Interviewer: The target is a bacterial cupin domain protein: MKFNAIHVDTHGETHFGDEEFHERELAMGPPPNPVGRLSDFGAVTSMSVISFPAGTEAPAHNAPQPYICIILSGVGEVATSDGHSRRFQAGELLFCNDLTGKGHVTRAITDLTLAFVNRLCR

The starting antibody Fv, numbered sequentially along its heavy (HC) and light (LC) chains, is: VH: QVQLVQSGAEVKKPGASVKVSCKAFGYTFRFADIHWVRQAPGQGLEWVGWIIPYSGVTRYAQKFQGRVTMTRDTSISTAYMELSRLRSDDTAVYYCAREKLLYYRRLDSWGQGTMVTVSS VL: DIQMTQSPSSVSASVGDRVTIACQASQYINILLNWYQQRPGKAPQLLIYAADMLESGVPSRFSGSGSGTDFTLTINSLQPEDFATYYCQQWKSPPWTFGGGTKLEIK

This is the structural model for those sequences.
Amino acid sequence: MKFNAIHVDTHGETHFGDEEFHERELAMGPPPNPVGRLSDFGAVTSMSVISFPAGTEAPAHNAPQPYICIILSGVGEVATSDGHSRRFQAGELLFCNDLTGKGHVTRAITDLTLAFVNRLCR
Amino acid sequence: QVQLVQSGAEVKKPGASVKVSCKAFGYTFRFADIHWVRQAPGQGLEWVGWIIPYSGVTRYAQKFQGRVTMTRDTSISTAYMELSRLRSDDTAVYYCAREKLLYYRRLDSWGQGTMVTVSS
Amino acid sequence: DIQMTQSPSSVSASVGDRVTIACQASQYINILLNWYQQRPGKAPQLLIYAADMLESGVPSRFSGSGSGTDFTLTINSLQPEDFATYYCQQWKSPPWTFGGGTKLEIK
Repeated sequence: MKFNAIHVDTHGETHFGDEEFHERELAMGPPPNPVGRLSDFGAVTSMSVISFPAGTEAPAHNAPQPYICIILSGVGEVATSDGHSRRFQAGELLFCNDLTGKGHVTRAITDLTLAFVNRLCR
Repeated sequence: QVQLVQSGAEVKKPGASVKVSCKAFGYTFRFADIHWVRQAPGQGLEWVGWIIPYSGVTRYAQKFQGRVTMTRDTSISTAYMELSRLRSDDTAVYYCAREKLLYYRRLDSWGQGTMVTVSS
Repeated sequence: DIQMTQSPSSVSASVGDRVTIACQASQYINILLNWYQQRPGKAPQLLIYAADMLESGVPSRFSGSGSGTDFTLTINSLQPEDFATYYCQQWKSPPWTFGGGTKLEIK
């Protein structure tokens, strides 16, 4: 299963791409408990929730460490330094892995509430 | 292809108001911003303000705060700028211009301009 | 507000010449500087963004350079259609101010 991601290339340009996770079955207990499809994102260290009013802009910035941005409500737009942009709305995830380079720009198109989930790097 | 088509020229007396329209073609209107820029005869370009069509949120240059109102009607892909309490130094061509949210911000498409003349 | 100063205010040059137009910001703006061309009686058109990036469809005789506070627009091998006024605009912080313009006259 593939999820939206931001990566940086060897020239410092940021790009949209994919973070790929192997999907497997997970039983939620002994039968007759349900069986789901699991994409395991690994361990996390912290989670925070932040809200921005419509029109708020975050100027170019990097991911300080690998994190997952989850749109909880509203619409945001993210632009990468290669000239592409994508709009994200509630229920969408963005894996941010641009630890170096030019970073990305974020803009709240509506009132926007996000969760930031910091991944454990080991 | 992107096109912004503005309403026709206006002649107004001091103290009146004017409302200029800007109809967008060739892109999804609510996914890009509309800026307004004016140019007095023989003068340079002056930023007036901008609107986010998706939400209706606006920001105006301080000089115009209290006299300008920017609105839109997303059902007809049209942005509006209204300037009230007109005075002779508001005589200018008023442009709408589009900004996509990109890493490097810029006004990549411009309307043809609307001449507003304020004279007694 | 960030003030943008263009020089010269006008310039005369011949077809085939190389012309350089300067733009100076009153404070540091990194590379957040755009150039526009305005032909007589027409709306402005984007030429260059981020100091040196050519907009799609703009002839390669146009180039931009600079960072920080000092920027230049260069036109190599000037053509008759390049008769216009050129404006810089900063994108560091609102209001998104323009330079006063440089009028290019071809002779």

Designer: The structures and binding effects, however plausible, are predictions and not measurements.

Interviewer: Do HC L101Y and Y103L together weaken or strengthen binding?

Designer: They weaken predicted binding greatly. In the parent, here the starting design, HC L101 rests against target E77 and R107, and its backbone hydrogen-bonds to target S85. HC Y103 lies against target A60, T80, S81, K102 and V105, and hydrogen-bonds to the K102 backbone. The variant cannot be placed reliably, and neither mutation can be blamed alone.

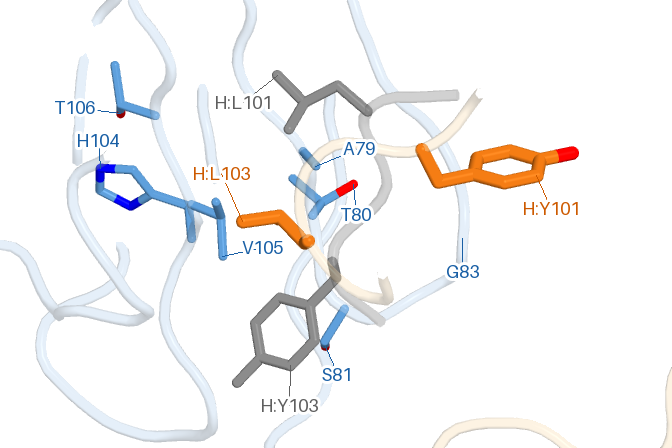
HC L101Y and Y103L are laid onto the parent's pose near target A79, T80 and V105, with old side chains gray, new ones orange and target residues blue. Dashes in these pictures mark polar contacts in a single prediction; some don't hold up in repeat predictions, and the text doesn't count them.

Interviewer: Would the HC R105Q variant bind better or worse than the parent?

Designer: Far worse, by prediction. HC R105 forms a salt bridge with target E57, although it also sits near the positive target R107. Neutral glutamine leaves no dependable pose, suggesting that the attraction matters more than the repulsion.

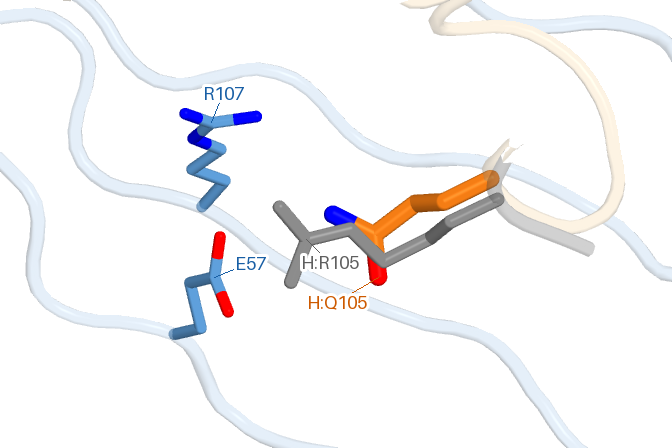
HC R105Q is laid onto the parent's pose beside target E57 and R107.

Interviewer: Does HC L101F make this a weaker binder?

Designer: No, it is predicted to be a much stronger one. Phenylalanine at this CDR-H3 position keeps the contacts with target E77, R107 and S85 and also reaches A79, V105 and T106. Its broad, nonpolar ring probably covers this strand surface more fully than leucine. Elsewhere, the HC R30 backbone gains a hydrogen bond to target R87, and HC I52 meets target I109. This variant becomes the parent.

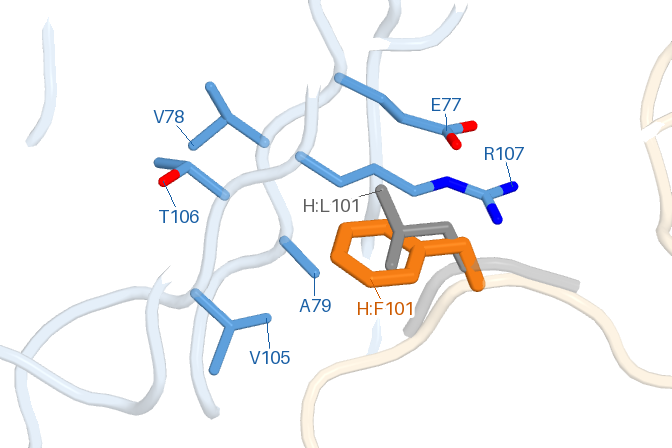
HC L101F is shown with target E77, A79, V105, T106 and R107.

Interviewer: Is HC D33R with F101L positive, negative or null for affinity?

Designer: Strongly negative, the prediction says. HC D33 forms a salt bridge with target R107, so arginine would put like charges together, while leucine gives up the ring at HC 101. Both could contribute, but the variant's placement is uncertain.

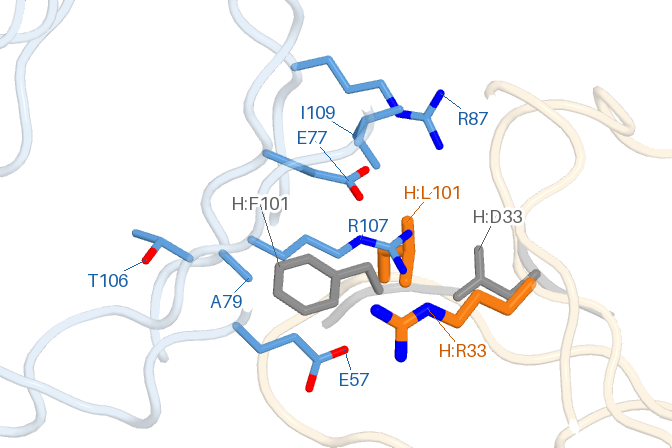
HC D33R and F101L are laid onto the parent's pose near target E77, A79 and R107.

Interviewer: Does HC L102I weaken or strengthen binding?

Designer: It weakens computed binding. Leucine and isoleucine both only graze target A79, G83, S85 and V105, so the contacts don't explain the loss.

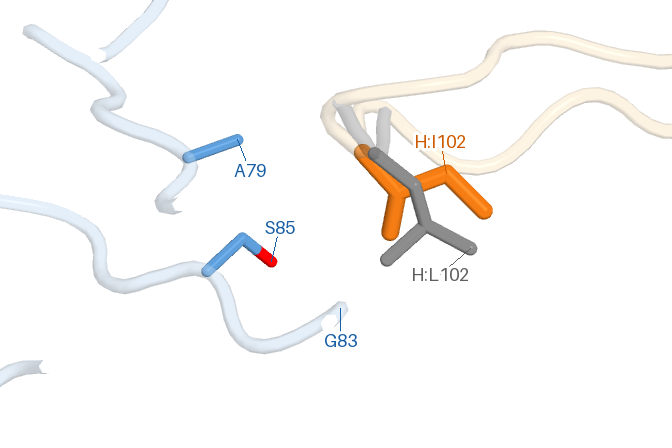
HC L102I is shown with target A79, G83 and S85.

Interviewer: Would HC S55K bind better or worse than the parent?

Designer: It is expected to bind far worse. HC S55, in CDR-H2, hydrogen-bonds to the backbone of target I109. A long, charged lysine may not fit where that short hydroxyl side chain does, though there is no trustworthy pose to confirm it.

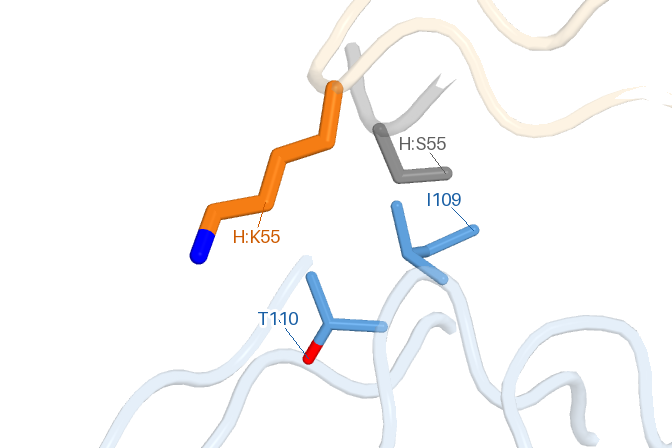
HC S55K is shown with target I109 and T110.

Interviewer: Do HC R30Q and S55F make it a weaker binder?

Designer: Yes, much weaker as modelled. HC Q30 keeps the backbone hydrogen bond to target R87. HC F55 lies against target V75, I109 and T110, but the serine's hydrogen bond is gone, and neighbouring HC Y54 loses contact with target V75. That points toward the bulky ring as the cause, without excluding the glutamine.

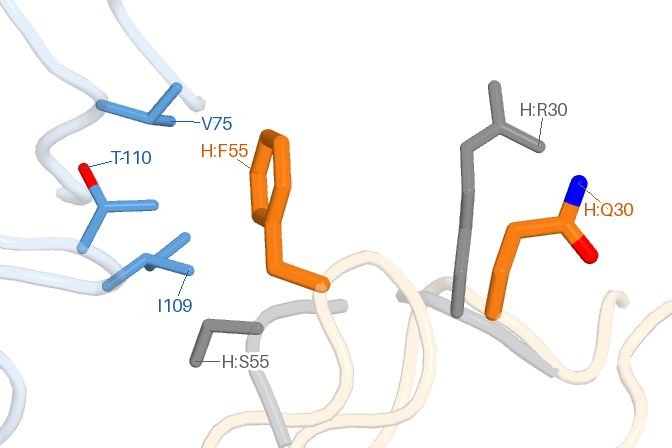
HC S55F and R30Q are shown with target V75, I109 and T110.

Interviewer: How would you rate HC S55T with R105L for affinity?

Designer: Most likely very negative, going by the prediction. Leucine cannot keep the salt bridge to target E57. Threonine retains a hydroxyl, but its extra methyl might crowd the backbone of target I109. No clear binding arrangement emerges, and the two effects can't be separated.

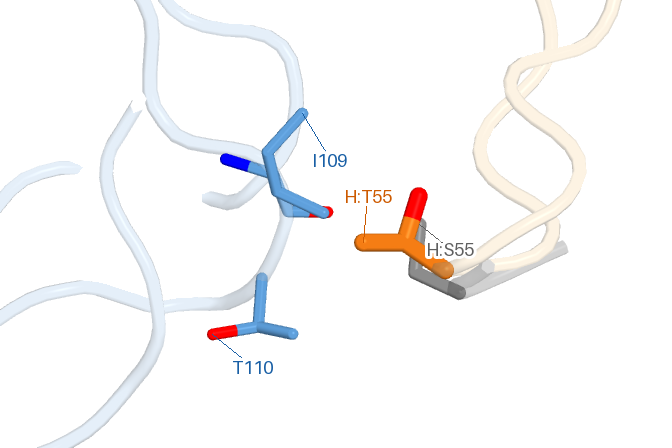
HC S55T is laid onto the parent's pose beside target I109 and T110.

Interviewer: Does HC F31Y weaken or strengthen binding?

Designer: Neither; predicted binding is about steady. Either ring at this CDR-H1 position just brushes target R87, and the added hydroxyl gains no contact. The parent keeps phenylalanine.

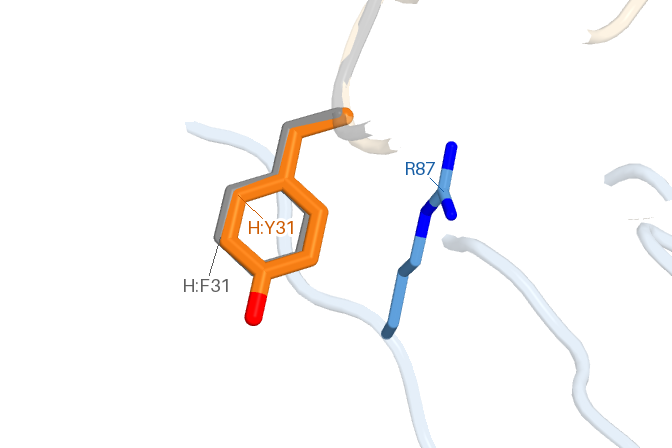
HC F31Y is shown with target R87.

Interviewer: Would HC F31L with W50Y bind better or worse than the parent?

Designer: About the same, as computed. HC L31 sits more closely against target R87, and HC Y50 hydrogen-bonds to target E57, which tryptophan only skims. These added contacts bring no evident net benefit, and neither mutation is kept.

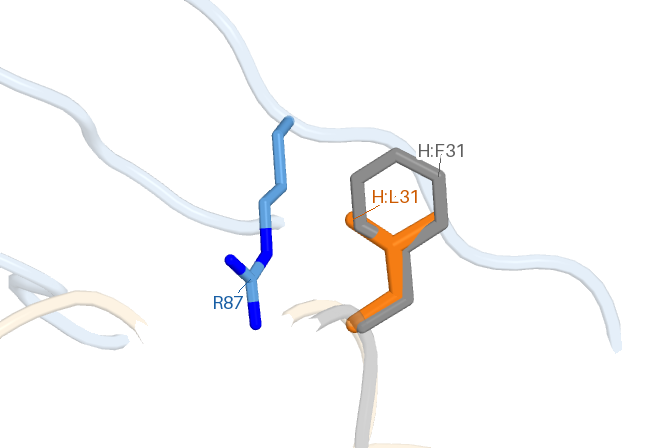
HC F31L is shown with target R87.

Interviewer: Do HC Y103L and LC W96K make it a weaker binder?

Designer: Yes, predicted binding falls sharply. LC W96 has only glancing contact with target E57, whereas HC Y103 spans a broad patch, now including target H104. Leucine can reproduce neither the ring nor its hydrogen bond to the target K102 backbone. Both variants carrying HC Y103L lack a reliable pose, which implicates it, although each has a second mutation.

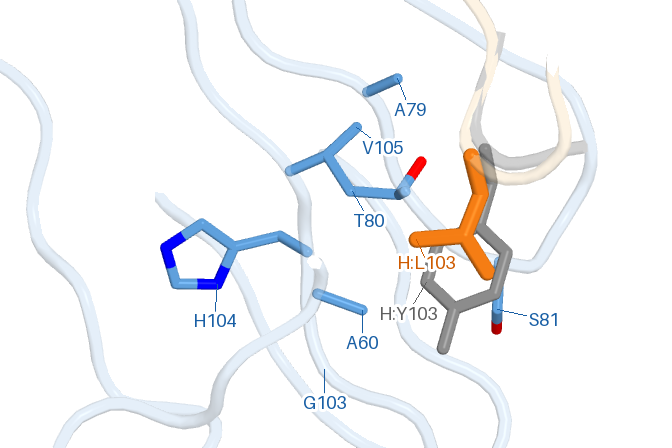
HC Y103L is shown with target A60, T80, S81, H104 and V105.

Interviewer: Is HC L102V positive, negative or null for affinity?

Designer: Null, most likely, in the prediction. The smaller valine makes the same faint contacts with target A79, G83, S85 and V105, so leucine's full length seems unnecessary. The parent stays.

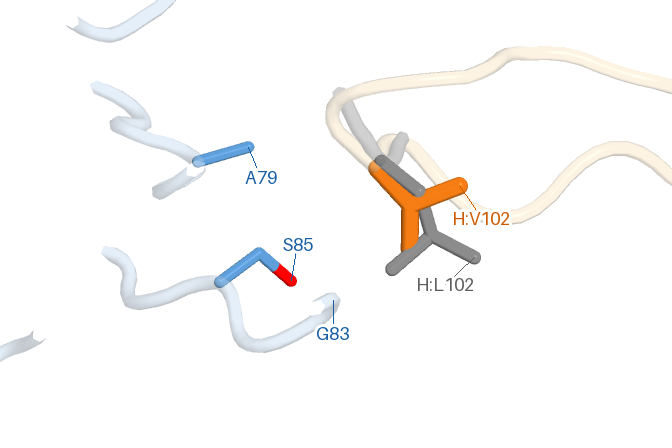
HC L102V is shown with target A79, G83 and S85.

Interviewer: Do HC S55L and F101K weaken or strengthen binding?

Designer: They weaken modelled binding severely. Leucine has no hydroxyl to offer the backbone of target I109. Lysine replaces the flat ring with a flexible, charged chain, near target E77 but also near the positive R107 and nonpolar A79 and V105. Either change could be costly, and the new contacts remain unresolved.

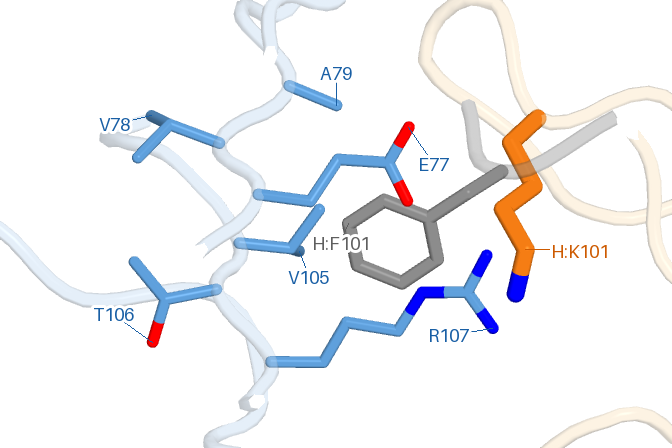
HC F101K is laid onto the parent's pose near target E77, A79, V105 and R107.

Interviewer: Would HC R30T with L102T bind better or worse than the parent?

Designer: Better, by prediction, and both are carried forward. HC T30 preserves the backbone hydrogen bond to target R87. HC T102 still lightly touches target A79, G83 and V105, but no longer S85, while HC F101 gains contact with target V78. A smaller, more polar neighbour may help the ring settle, but neither threonine can be credited alone.

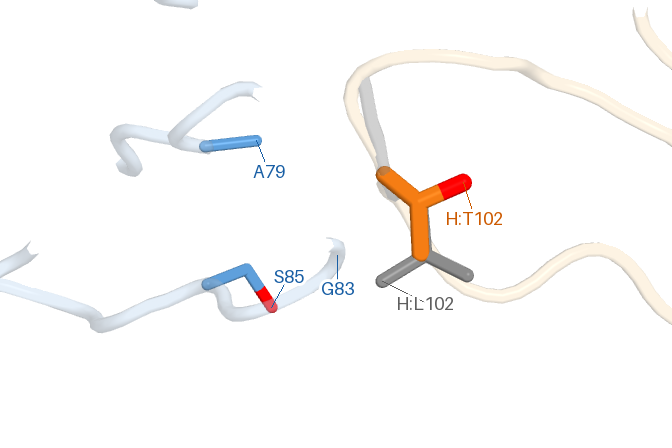
HC L102T is shown with target A79, G83 and S85.

Interviewer: Does LC P94Y make it a weaker binder?

Designer: No, it is predicted to be stronger, and the mutation is kept. Proline at this CDR-L3 position has no consistent target contact. Tyrosine reaches target E57, lying against it and hydrogen-bonding to it, which plausibly explains the gain. HC V57 also picks up target G55, while HC F101 loses its contact with target V78.

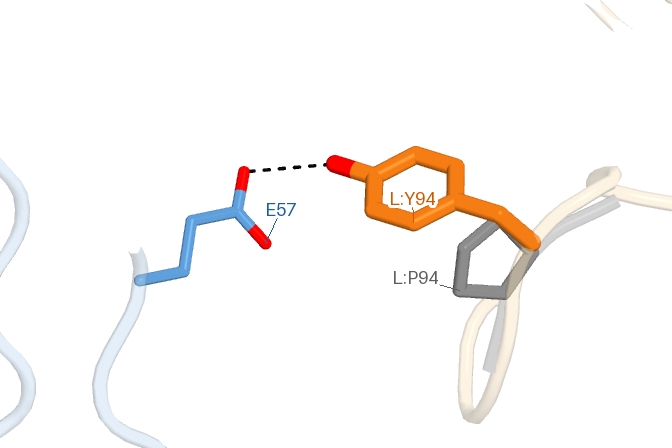
LC P94Y is shown with target E57.

Interviewer: Which design ranks best overall?

Designer: The one with HC R30T, L101F and L102T plus LC P94Y, which has a confidently modelled interface and is predicted to bind far better than the start: VH: QVQLVQSGAEVKKPGASVKVSCKAFGYTFTFADIHWVRQAPGQGLEWVGWIIPYSGVTRYAQKFQGRVTMTRDTSISTAYMELSRLRSDDTAVYYCAREKFTYYRRLDSWGQGTMVTVSS VL: DIQMTQSPSSVSASVGDRVTIACQASQYINILLNWYQQRPGKAPQLLIYAADMLESGVPSRFSGSGSGTDFTLTINSLQPEDFATYYCQQWKSYPWTFGGGTKLEIK

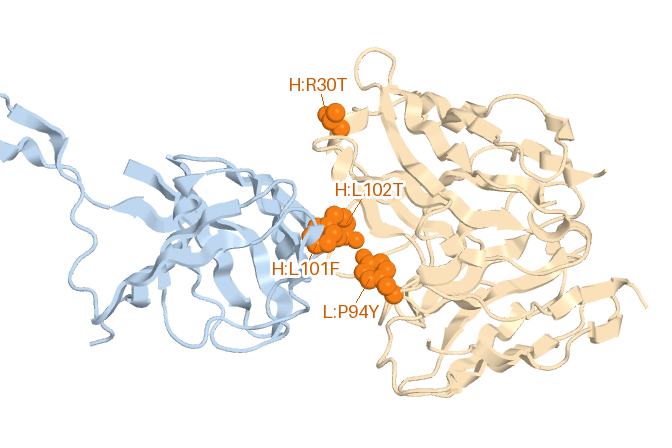
The final complex shows the target in pale blue and the binder in pale orange, with side chains that differ from the start as orange spheres.

Interviewer: What does this target want from a binder?

Designer: The predictions favor two aromatic side chains in CDR-H3: HC F101 across target E77, A79 and V105 to R107, and probably HC Y103, with its hydrogen bond to the target K102 backbone. They favor complementary charges, with HC R105 facing target E57 and, less directly supported, HC D33 facing target R107. LC Y94 gives target E57 another partner.

Around target I109, they favor a small hydrogen-bonding serine at HC 55, flanked by the contacts of HC I52 and Y54. Threonines at HC 30 and 102 are favored as a pair, while HC 31 appears tolerant.

They argue against bulky residues at HC 55, isoleucine at HC 102, removing either salt bridge, and giving up the ring at HC 101 or 103.